# Reading an antibody interface with an ArsR family regulator

The starting design is an antibody Fv modelled against a bacterial transcriptional regulator of the ArsR family, where it sits mainly on two strands and the loop joining them.

Target sequence: METRKAVEALAALAQDTRLTVFRLLVRRGPEGLSAGDIAAAAGVAASTLSHHLAALERAGLLRSWRVQRQVFYATDLEGTRRLMAFLLEDCCQGRPDLCGIPDSVPPGSGPACPDPSCHPPER

Starting design: VH: EVTLKESGPALVKPTQTLTLTCTFSGFSLTEKHVSVGWIRQPPGKALEWLANIDSEDDKVYNPSLKNRLTISKDTSKNQVVLTMTNMDPVDTATYYCARFKSPSFDVWGQGTMVTVSS VL: DIQMTQSPSSLSASVGDRVTITCLASEDIKAVLAWYQQKPGKAPKLLIYAAYALESGVPSRFSGSGSGTDYTLTISSLQPEDFATYYCQQVYTDSYTFGGGTKVEIK

Folding the sequences together gives this model.
Amino acid sequence: METRKAVEALAALAQDTRLTVFRLLVRRGPEGLSAGDIAAAAGVAASTLSHHLAALERAGLLRSWRVQRQVFYATDLEGTRRLMAFLLEDCCQGRPDLCGIPDSVPPGSGPACPDPSCHPPER
Amino acid sequence: EVTLKESGPALVKPTQTLTLTCTFSGFSLTEKHVSVGWIRQPPGKALEWLANIDSEDDKVYNPSLKNRLTISKDTSKNQVVLTMTNMDPVDTATYYCARFKSPSFDVWGQGTMVTVSS
Amino acid sequence: DIQMTQSPSSLSASVGDRVTITCLASEDIKAVLAWYQQKPGKAPKLLIYAAYALESGVPSRFSGSGSGTDYTLTISSLQPEDFATYYCQQVYTDSYTFGGGTKVEIK
Repeated sequence: METRKAVEALAALAQDTRLTVFRLLVRRGPEGLSAGDIAAAAGVAASTLSHHLAALERAGLLRSWRVQRQVFYATDLEGTRRLMAFLLEDCCQGRPDLCGIPDSVPPGSGPACPDPSCHPPER
Repeated sequence: EVTLKESGPALVKPTQTLTLTCTFSGFSLTEKHVSVGWIRQPPGKALEWLANIDSEDDKVYNPSLKNRLTISKDTSKNQVVLTMTNMDPVDTATYYCARFKSPSFDVWGQGTMVTVSS
Repeated sequence: DIQMTQSPSSLSASVGDRVTITCLASEDIKAVLAWYQQKPGKAPKLLIYAAYALESGVPSRFSGSGSGTDYTLTISSLQPEDFATYYCQQVYTDSYTFGGGTKVEIK
């Protein structure tokens, strides 16, 4: 990942609403949430939310797809992994343990879901 | 337990209209973000998506078959109906209905074989 | 309309082998892709959704990977019950295109 791309991703996260939305979608997992469900859960007006979702998606942190008239969003696991790998590639001279990084989050891979609350929703 | 079952004629003559009914239980089309779709499979060939209908009566069709397909629902009966006009022997296939919960068809019916011949 | 090219069309492998099946999309589908298993005379069964997420009750020997246009289904240690045809499907657009299928035969 180029530095310019990393700066764009960090800038997209550097806002209270966008950070809240991103973390909500990380917790939700790969099934994602519709734009309407995100608005309700984040307590944000739909018109304001659409701008924030577009910024996060343009930064490579979210992905979207259409289900008929609804648009669903989820974290872009590849984009998130690339950003984390960029931030950690030189971390403590290649010693992530010195940076307090959990052993359950391997460098260069998407986050595993180690928390029991991350169990897939019953379908 | 979520189940879906296809019903309709096993044999249709060329040019006739096929009507298939999907009857399902264990969920309702009143549920948010749930839809029911139809997929077919000619013998020995790949799966082909046909149409979906959701709880808000929004309908999407395979663009290559759009002029021949109509999908409808009766929410009170837990039924979805597919109509396909001007049947031809190449339309001989197993027809499946399935529940769509984004981003996948997570539960499928057993399928019903429809043969189109004179 | 997004075309899905699946390869190989068939393969033979022994119990315990690592098997990979590839699906190539004609354009970026943002990992919005499902994998299905179909045994002869049966309906398809969902294995993997959103390119990576394992459906409940599916054995952990199945995994999905890839990004952009290139996606892979992997069976880490093939079992006799894995004899089936496998399909990918993009659900990124309203055309919901399936791949052509890959028939896996056990030697």

Binder residues carry H: for the heavy chain or L: for the light chain, and target residues have no prefix. Numbering is sequential along each chain. All structures and outcomes here come from computation, and none has been measured in the laboratory.

On the strands, W65 is surrounded by L:V32, L:Y92, H:S102 and H:P103, while H:F100 and H:S102 lie against V67 and L:D94 forms a salt bridge with R66. CDR-H2 meets the loop at Q68 and R69. On one flank, H:K32 and H:H33 engage D37; on the other, the light chain reaches P30, E31 and L77. Each trial mutates the best design so far, called the template.

## The CDR3 loops and their neighbours

Trial 1, H:S102P/L:V32L/L:E55G/L:Y92W, ranks far worse than the starting design. Positions H:102, L:32 and L:92 all contact W65 in the template, whereas L:E55 has no steady partner. Proline removes the serine hydroxyl and tryptophan adds bulk, so the fit around W65 may be upset. The variant cannot be placed reliably on the target, however, and no single mutation can take the blame.

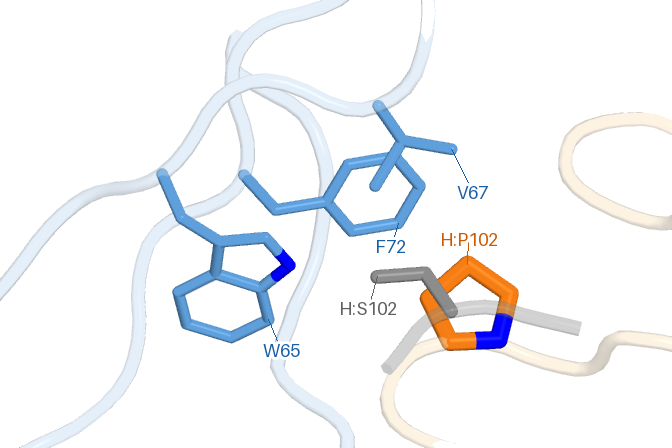
H:S102P is shown near W65, V67 and F72, with the old side chain gray, the new one orange and target residues blue. Only one of the repeated predictions is pictured each time, with dashes for its possible hydrogen bonds; the text follows the consensus of the predictions, so the two can differ.

In trial 2, H:E56R/H:R99L/H:S104Y/L:D94A is predicted to be very harmful. Of the original residues, only L:D94 has a firm contact, its salt bridge with R66, while H:E56 just grazes Q70. An arginine near R69 could be repelled, and the CDR-H3 mutations could reshape that loop. With no dependable pose for the variant, these remain guesses.

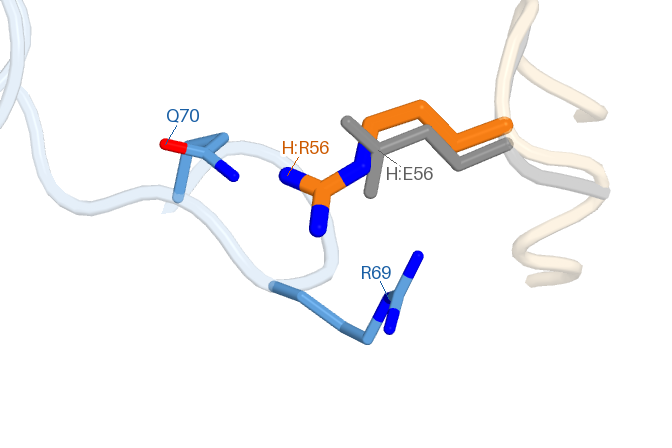
H:E56R appears beside R69 and Q70, with the variant laid onto the earlier design's pose.

Trial 3 makes L:D94N in CDR-L3, and it ranks far better. The salt bridge with R66 gives way to packing against Q68 and a hydrogen bond to its backbone. Asparagine is about the size of aspartate but can donate hydrogen bonds, which may suit this loop better than a charge that is costly to strip of water. This variant becomes the template.

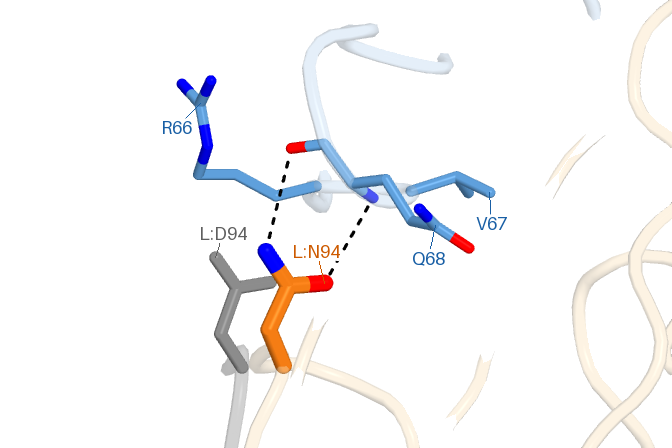
L:D94N is drawn with target residues R66, V67 and Q68.

H:S102F, in trial 4, ranks far worse. The serine in CDR-H3 hydrogen-bonds to W65 and rests against V67, but the phenylalanine variant finds no convincing placement. A large ring without a hydroxyl probably cannot fit the same space. Trial 1 is also consistent with a need for a small polar residue here.

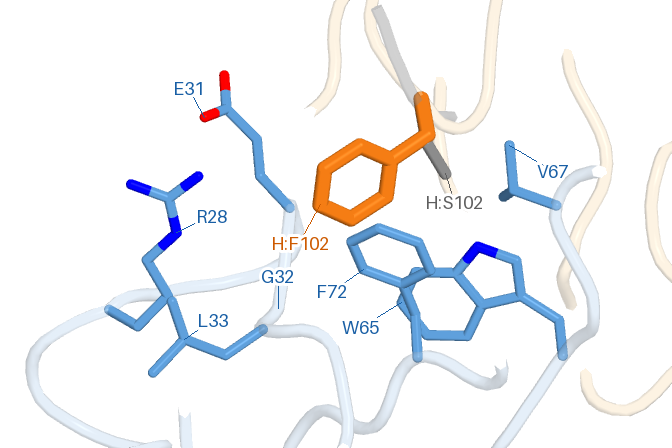
H:S102F is shown among target residues including E31, L33, W65, V67 and F72.

## Around Q68, R69 and W65

Trial 5 introduces H:D58W in CDR-H2 and is predicted to be very harmful. The aspartate forms a salt bridge with R69 and hydrogen-bonds to Q68 and the R69 backbone. Tryptophan loses these, keeping the bond from its own backbone to Q68 and lying against both loop residues. Packing also appears between H:E56 and R69 and between H:F100 and V67, but it apparently cannot replace the polar network.

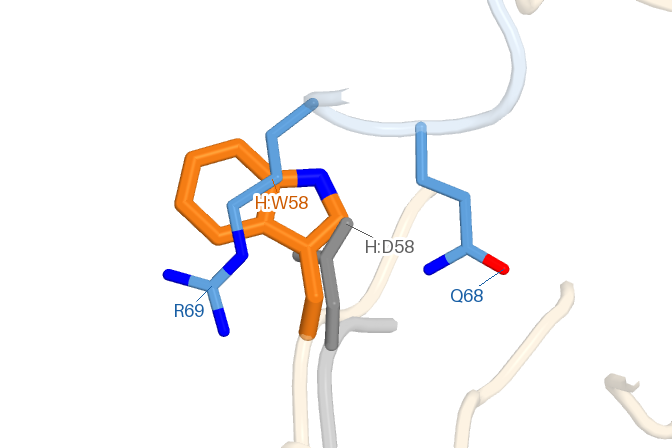
H:D58W is shown with the target's Q68 and R69.

With H:S35Q in CDR-H1, trial 6 ranks far worse. The serine only brushes Q68, and the variant's position on the target is uncertain. Since there is little direct contact to lose, the longer glutamine may instead crowd Q68 or the neighbouring binder loops.

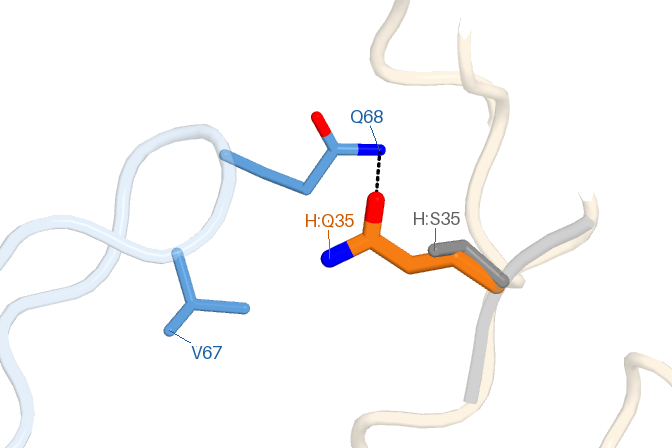
H:S35Q is drawn near V67 and Q68.

Trial 7, L:V32I in CDR-L1, is predicted to be harmless, ranking about level with the template. Isoleucine keeps the contact with W65 and also reaches R63. There seems to be room for a slightly larger branched side chain, but the added contact brings no clear benefit, and the template keeps valine.

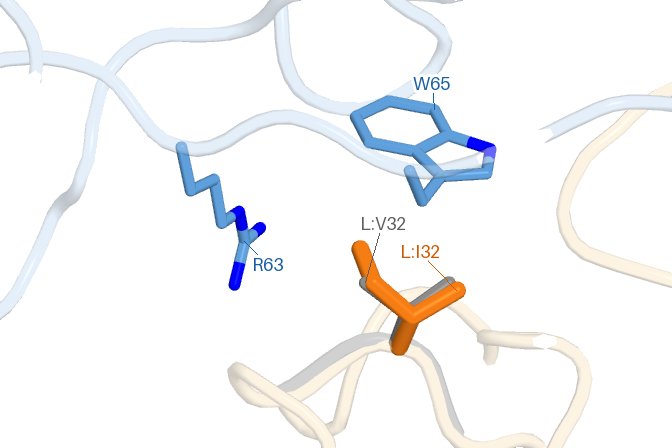
L:V32I appears with target residues R63 and W65.

Trial 8 places H:D54H in CDR-H2, and the design ranks far worse. The aspartate lies against Q68; with histidine, no trustworthy pose emerges. The bulkier ring or the loss of negative charge could be responsible, and this trial cannot separate them.

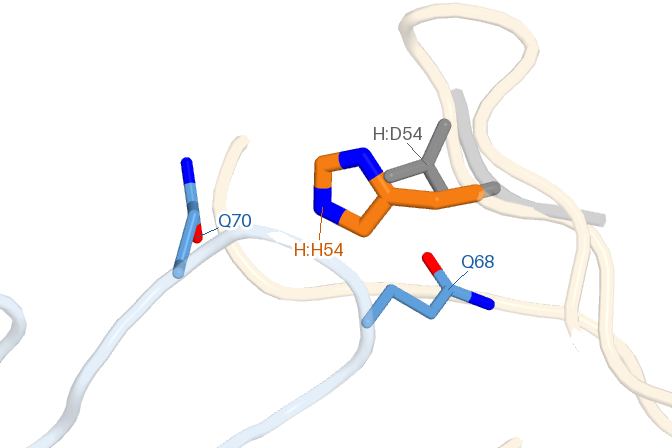
H:D54H is shown beside Q68 and Q70.

Trial 9 combines H:S35G/H:E56D/L:V91L/L:S95L and is predicted to be helpful. Direct contacts change little. H:G35 gives up a faint touch on Q68, H:D56 skims R69 and Q70, and L:L91 stays at the margin of W65 and R66. Neither serine nor leucine at L:95 has a steady target contact. Elsewhere, H:F100 gains packing against V67, which suggests a subtle shift in the binder's loops, although this trial cannot say which mutation causes it. All four are carried into the new template.

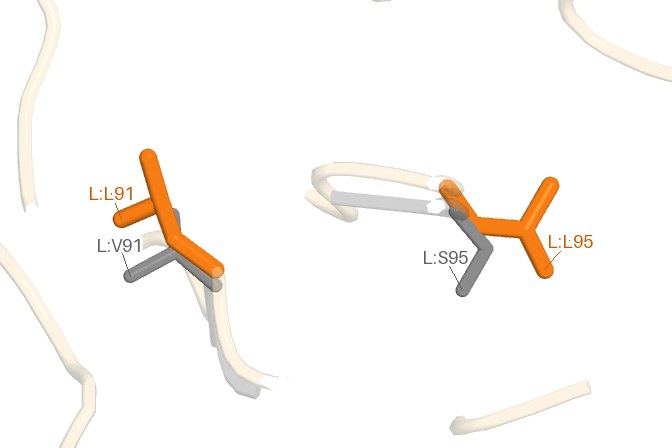
L:V91L and L:S95L are shown, with no target residue close enough to be drawn.

## The light chain framework at E31

In trial 10, L:Y49N ranks worse than the new template. The framework tyrosine lies against E31, in a target loop. Asparagine keeps contact with E31 and adds a hydrogen bond to it, while H:D58 gains packing against Q68 and L:N94 loses it. The new bond seems a poor exchange for the broad aromatic surface.

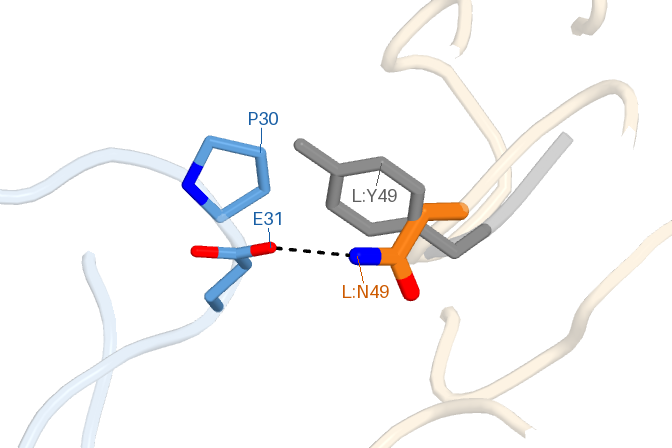
L:Y49N is drawn with the target's P30 and E31.

L:Y49M, in trial 11, is predicted to be harmful. Methionine rests against E31 just as tyrosine does, so the contacts do not explain the drop. Because a small polar residue and a flexible hydrophobic one both fall short, the flat, rigid shape of tyrosine may be what matters. L:Y49 stays.

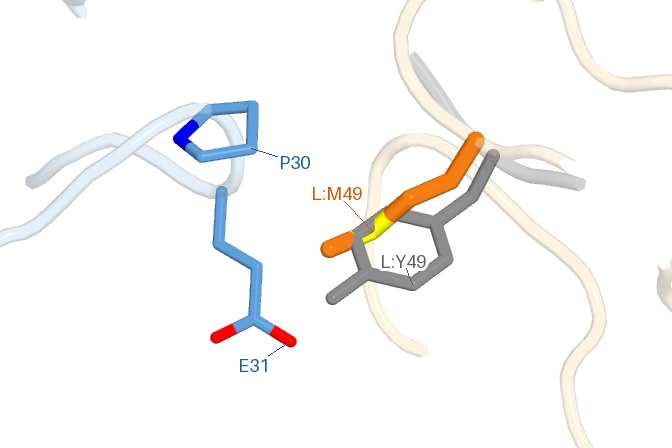
L:Y49M appears next to P30 and E31.

## CDR-L3 and CDR-L2

Trial 12 makes L:N94S, which ranks far worse. In the template, the asparagine presses against R66 and Q68 and hydrogen-bonds to the Q68 backbone. Serine preserves that bond but loses the packing, and H:D58 also loses a hydrogen bond to Q68. The backbone bond alone therefore seems insufficient: asparagine may suit the site by filling more of it than serine without carrying the charge of aspartate.

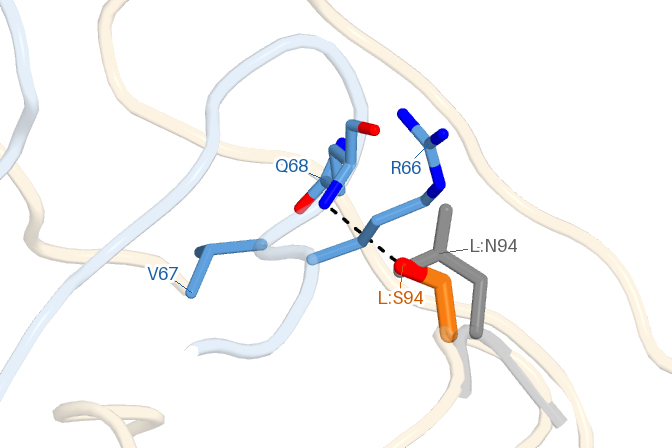
L:N94S is shown with R66, V67 and Q68, with the old binder laid onto the new pose.

Trial 13, L:L95S, restores the starting residue and is predicted to be very harmful. Neither side chain has a steady target contact, yet H:D58 loses a hydrogen bond to Q68, L:N94 stops packing against Q68, and the L:K30 backbone loses its bond to R63. This reversal isolates one mutation from trial 9 and shows that the template depends on it. Leucine probably works indirectly, by bracing the loops that do meet the target.

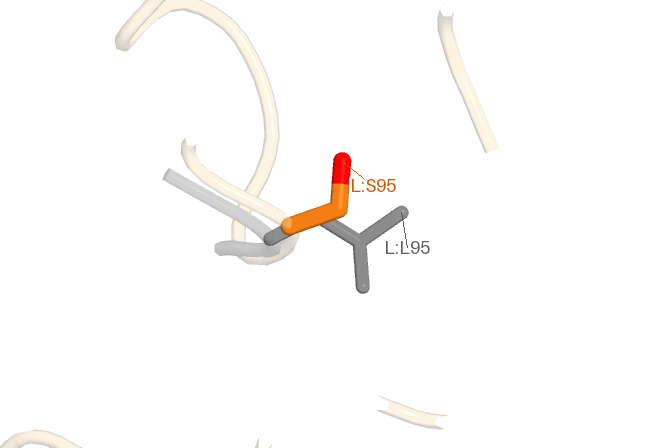
L:L95S is shown without target residues, as none lies near enough to be drawn.

With L:Y52A in CDR-L2, trial 14 ranks worse. The tyrosine leans on L77 in a target helix, and alanine makes no lasting contact. The likely cost is the loss of a hydrophobic patch at the edge of the interface.

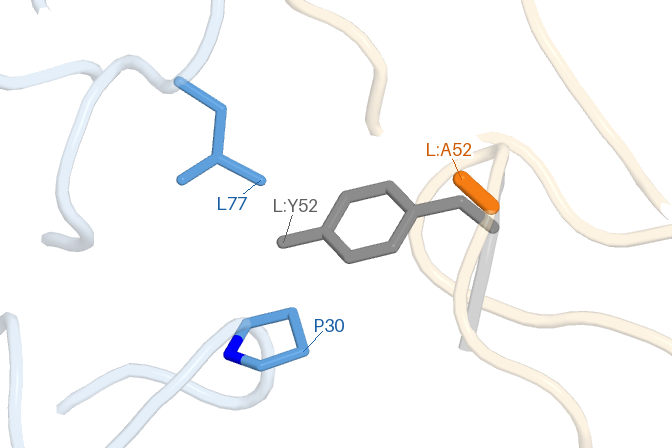
L:Y52A is drawn with target residues P30 and L77.

Trial 15 introduces L:Y92P in CDR-L3 and ranks far worse. Tyrosine sits against W65, whereas proline only grazes W65 and R66, and L:N94 loses its packing against Q68. Gains elsewhere do not compensate: H:D58 against Q68, H:P103 against W65, and a salt bridge from L:K30 to E57. Proline both removes an aromatic partner for W65 and restricts the backbone, and either could explain the result.

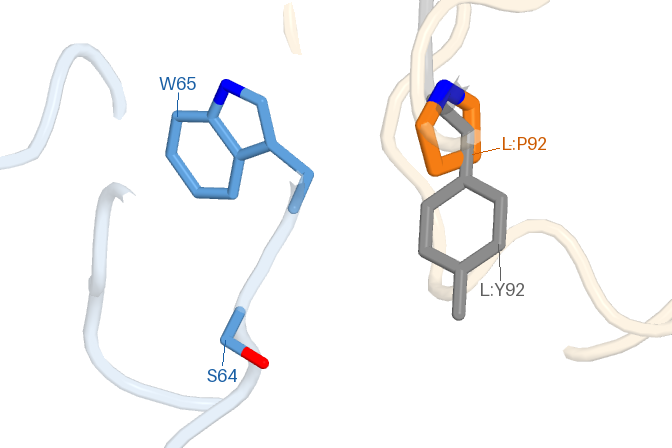
L:Y92P appears beside S64 and W65.

## The interface as a whole

The best design overall is the template from trial 9, which carries H:S35G/H:E56D/L:V91L/L:D94N/L:S95L. It ranks far better than the start, and its interface is predicted with moderate confidence.

Final design: VH: EVTLKESGPALVKPTQTLTLTCTFSGFSLTEKHVGVGWIRQPPGKALEWLANIDSDDDKVYNPSLKNRLTISKDTSKNQVVLTMTNMDPVDTATYYCARFKSPSFDVWGQGTMVTVSS VL: DIQMTQSPSSLSASVGDRVTITCLASEDIKAVLAWYQQKPGKAPKLLIYAAYALESGVPSRFSGSGSGTDYTLTISSLQPEDFATYYCQQLYTNLYTFGGGTKVEIK

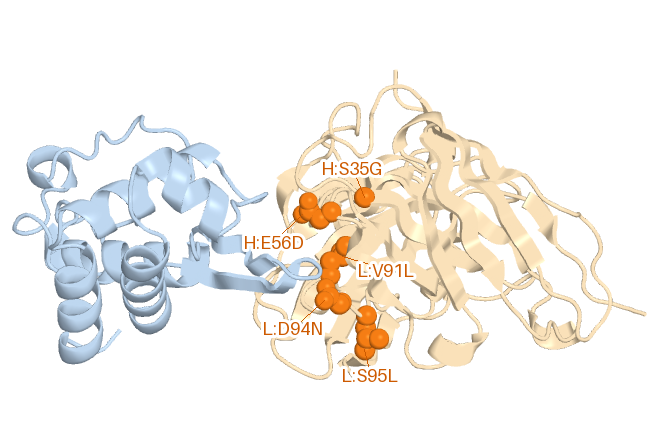
The whole final complex is shown with the target pale blue, the binder pale orange and the side chains that differ from the start as orange spheres.

At Q68 and R69, the predictions favor compact polar side chains: aspartate at H:58 for its salt bridge and hydrogen bonds, aspartate at H:54, and a neutral asparagine at L:94 that both packs and bonds to the backbone. Behind these contacts they favor leucine over serine at L:95. The separate value of H:G35, H:D56 and L:L91 is unknown.

At W65 and V67, they favor an aromatic L:Y92, a small hydrogen-bonding H:S102 and valine or isoleucine at L:32, with H:F100 covering V67. At the edges, tyrosines at L:49 and L:52 suit E31 and L77. H:K32 and H:H33 keep their polar contacts with D37, though no trial tests them.

The predictions argue against bulkier residues at H:35, H:54, H:58 and H:102, against proline at L:92, and against stripping the light chain's contact tyrosines of their rings. On this target, a mutation that adds a contact is not favored if it also weakens the network around Q68.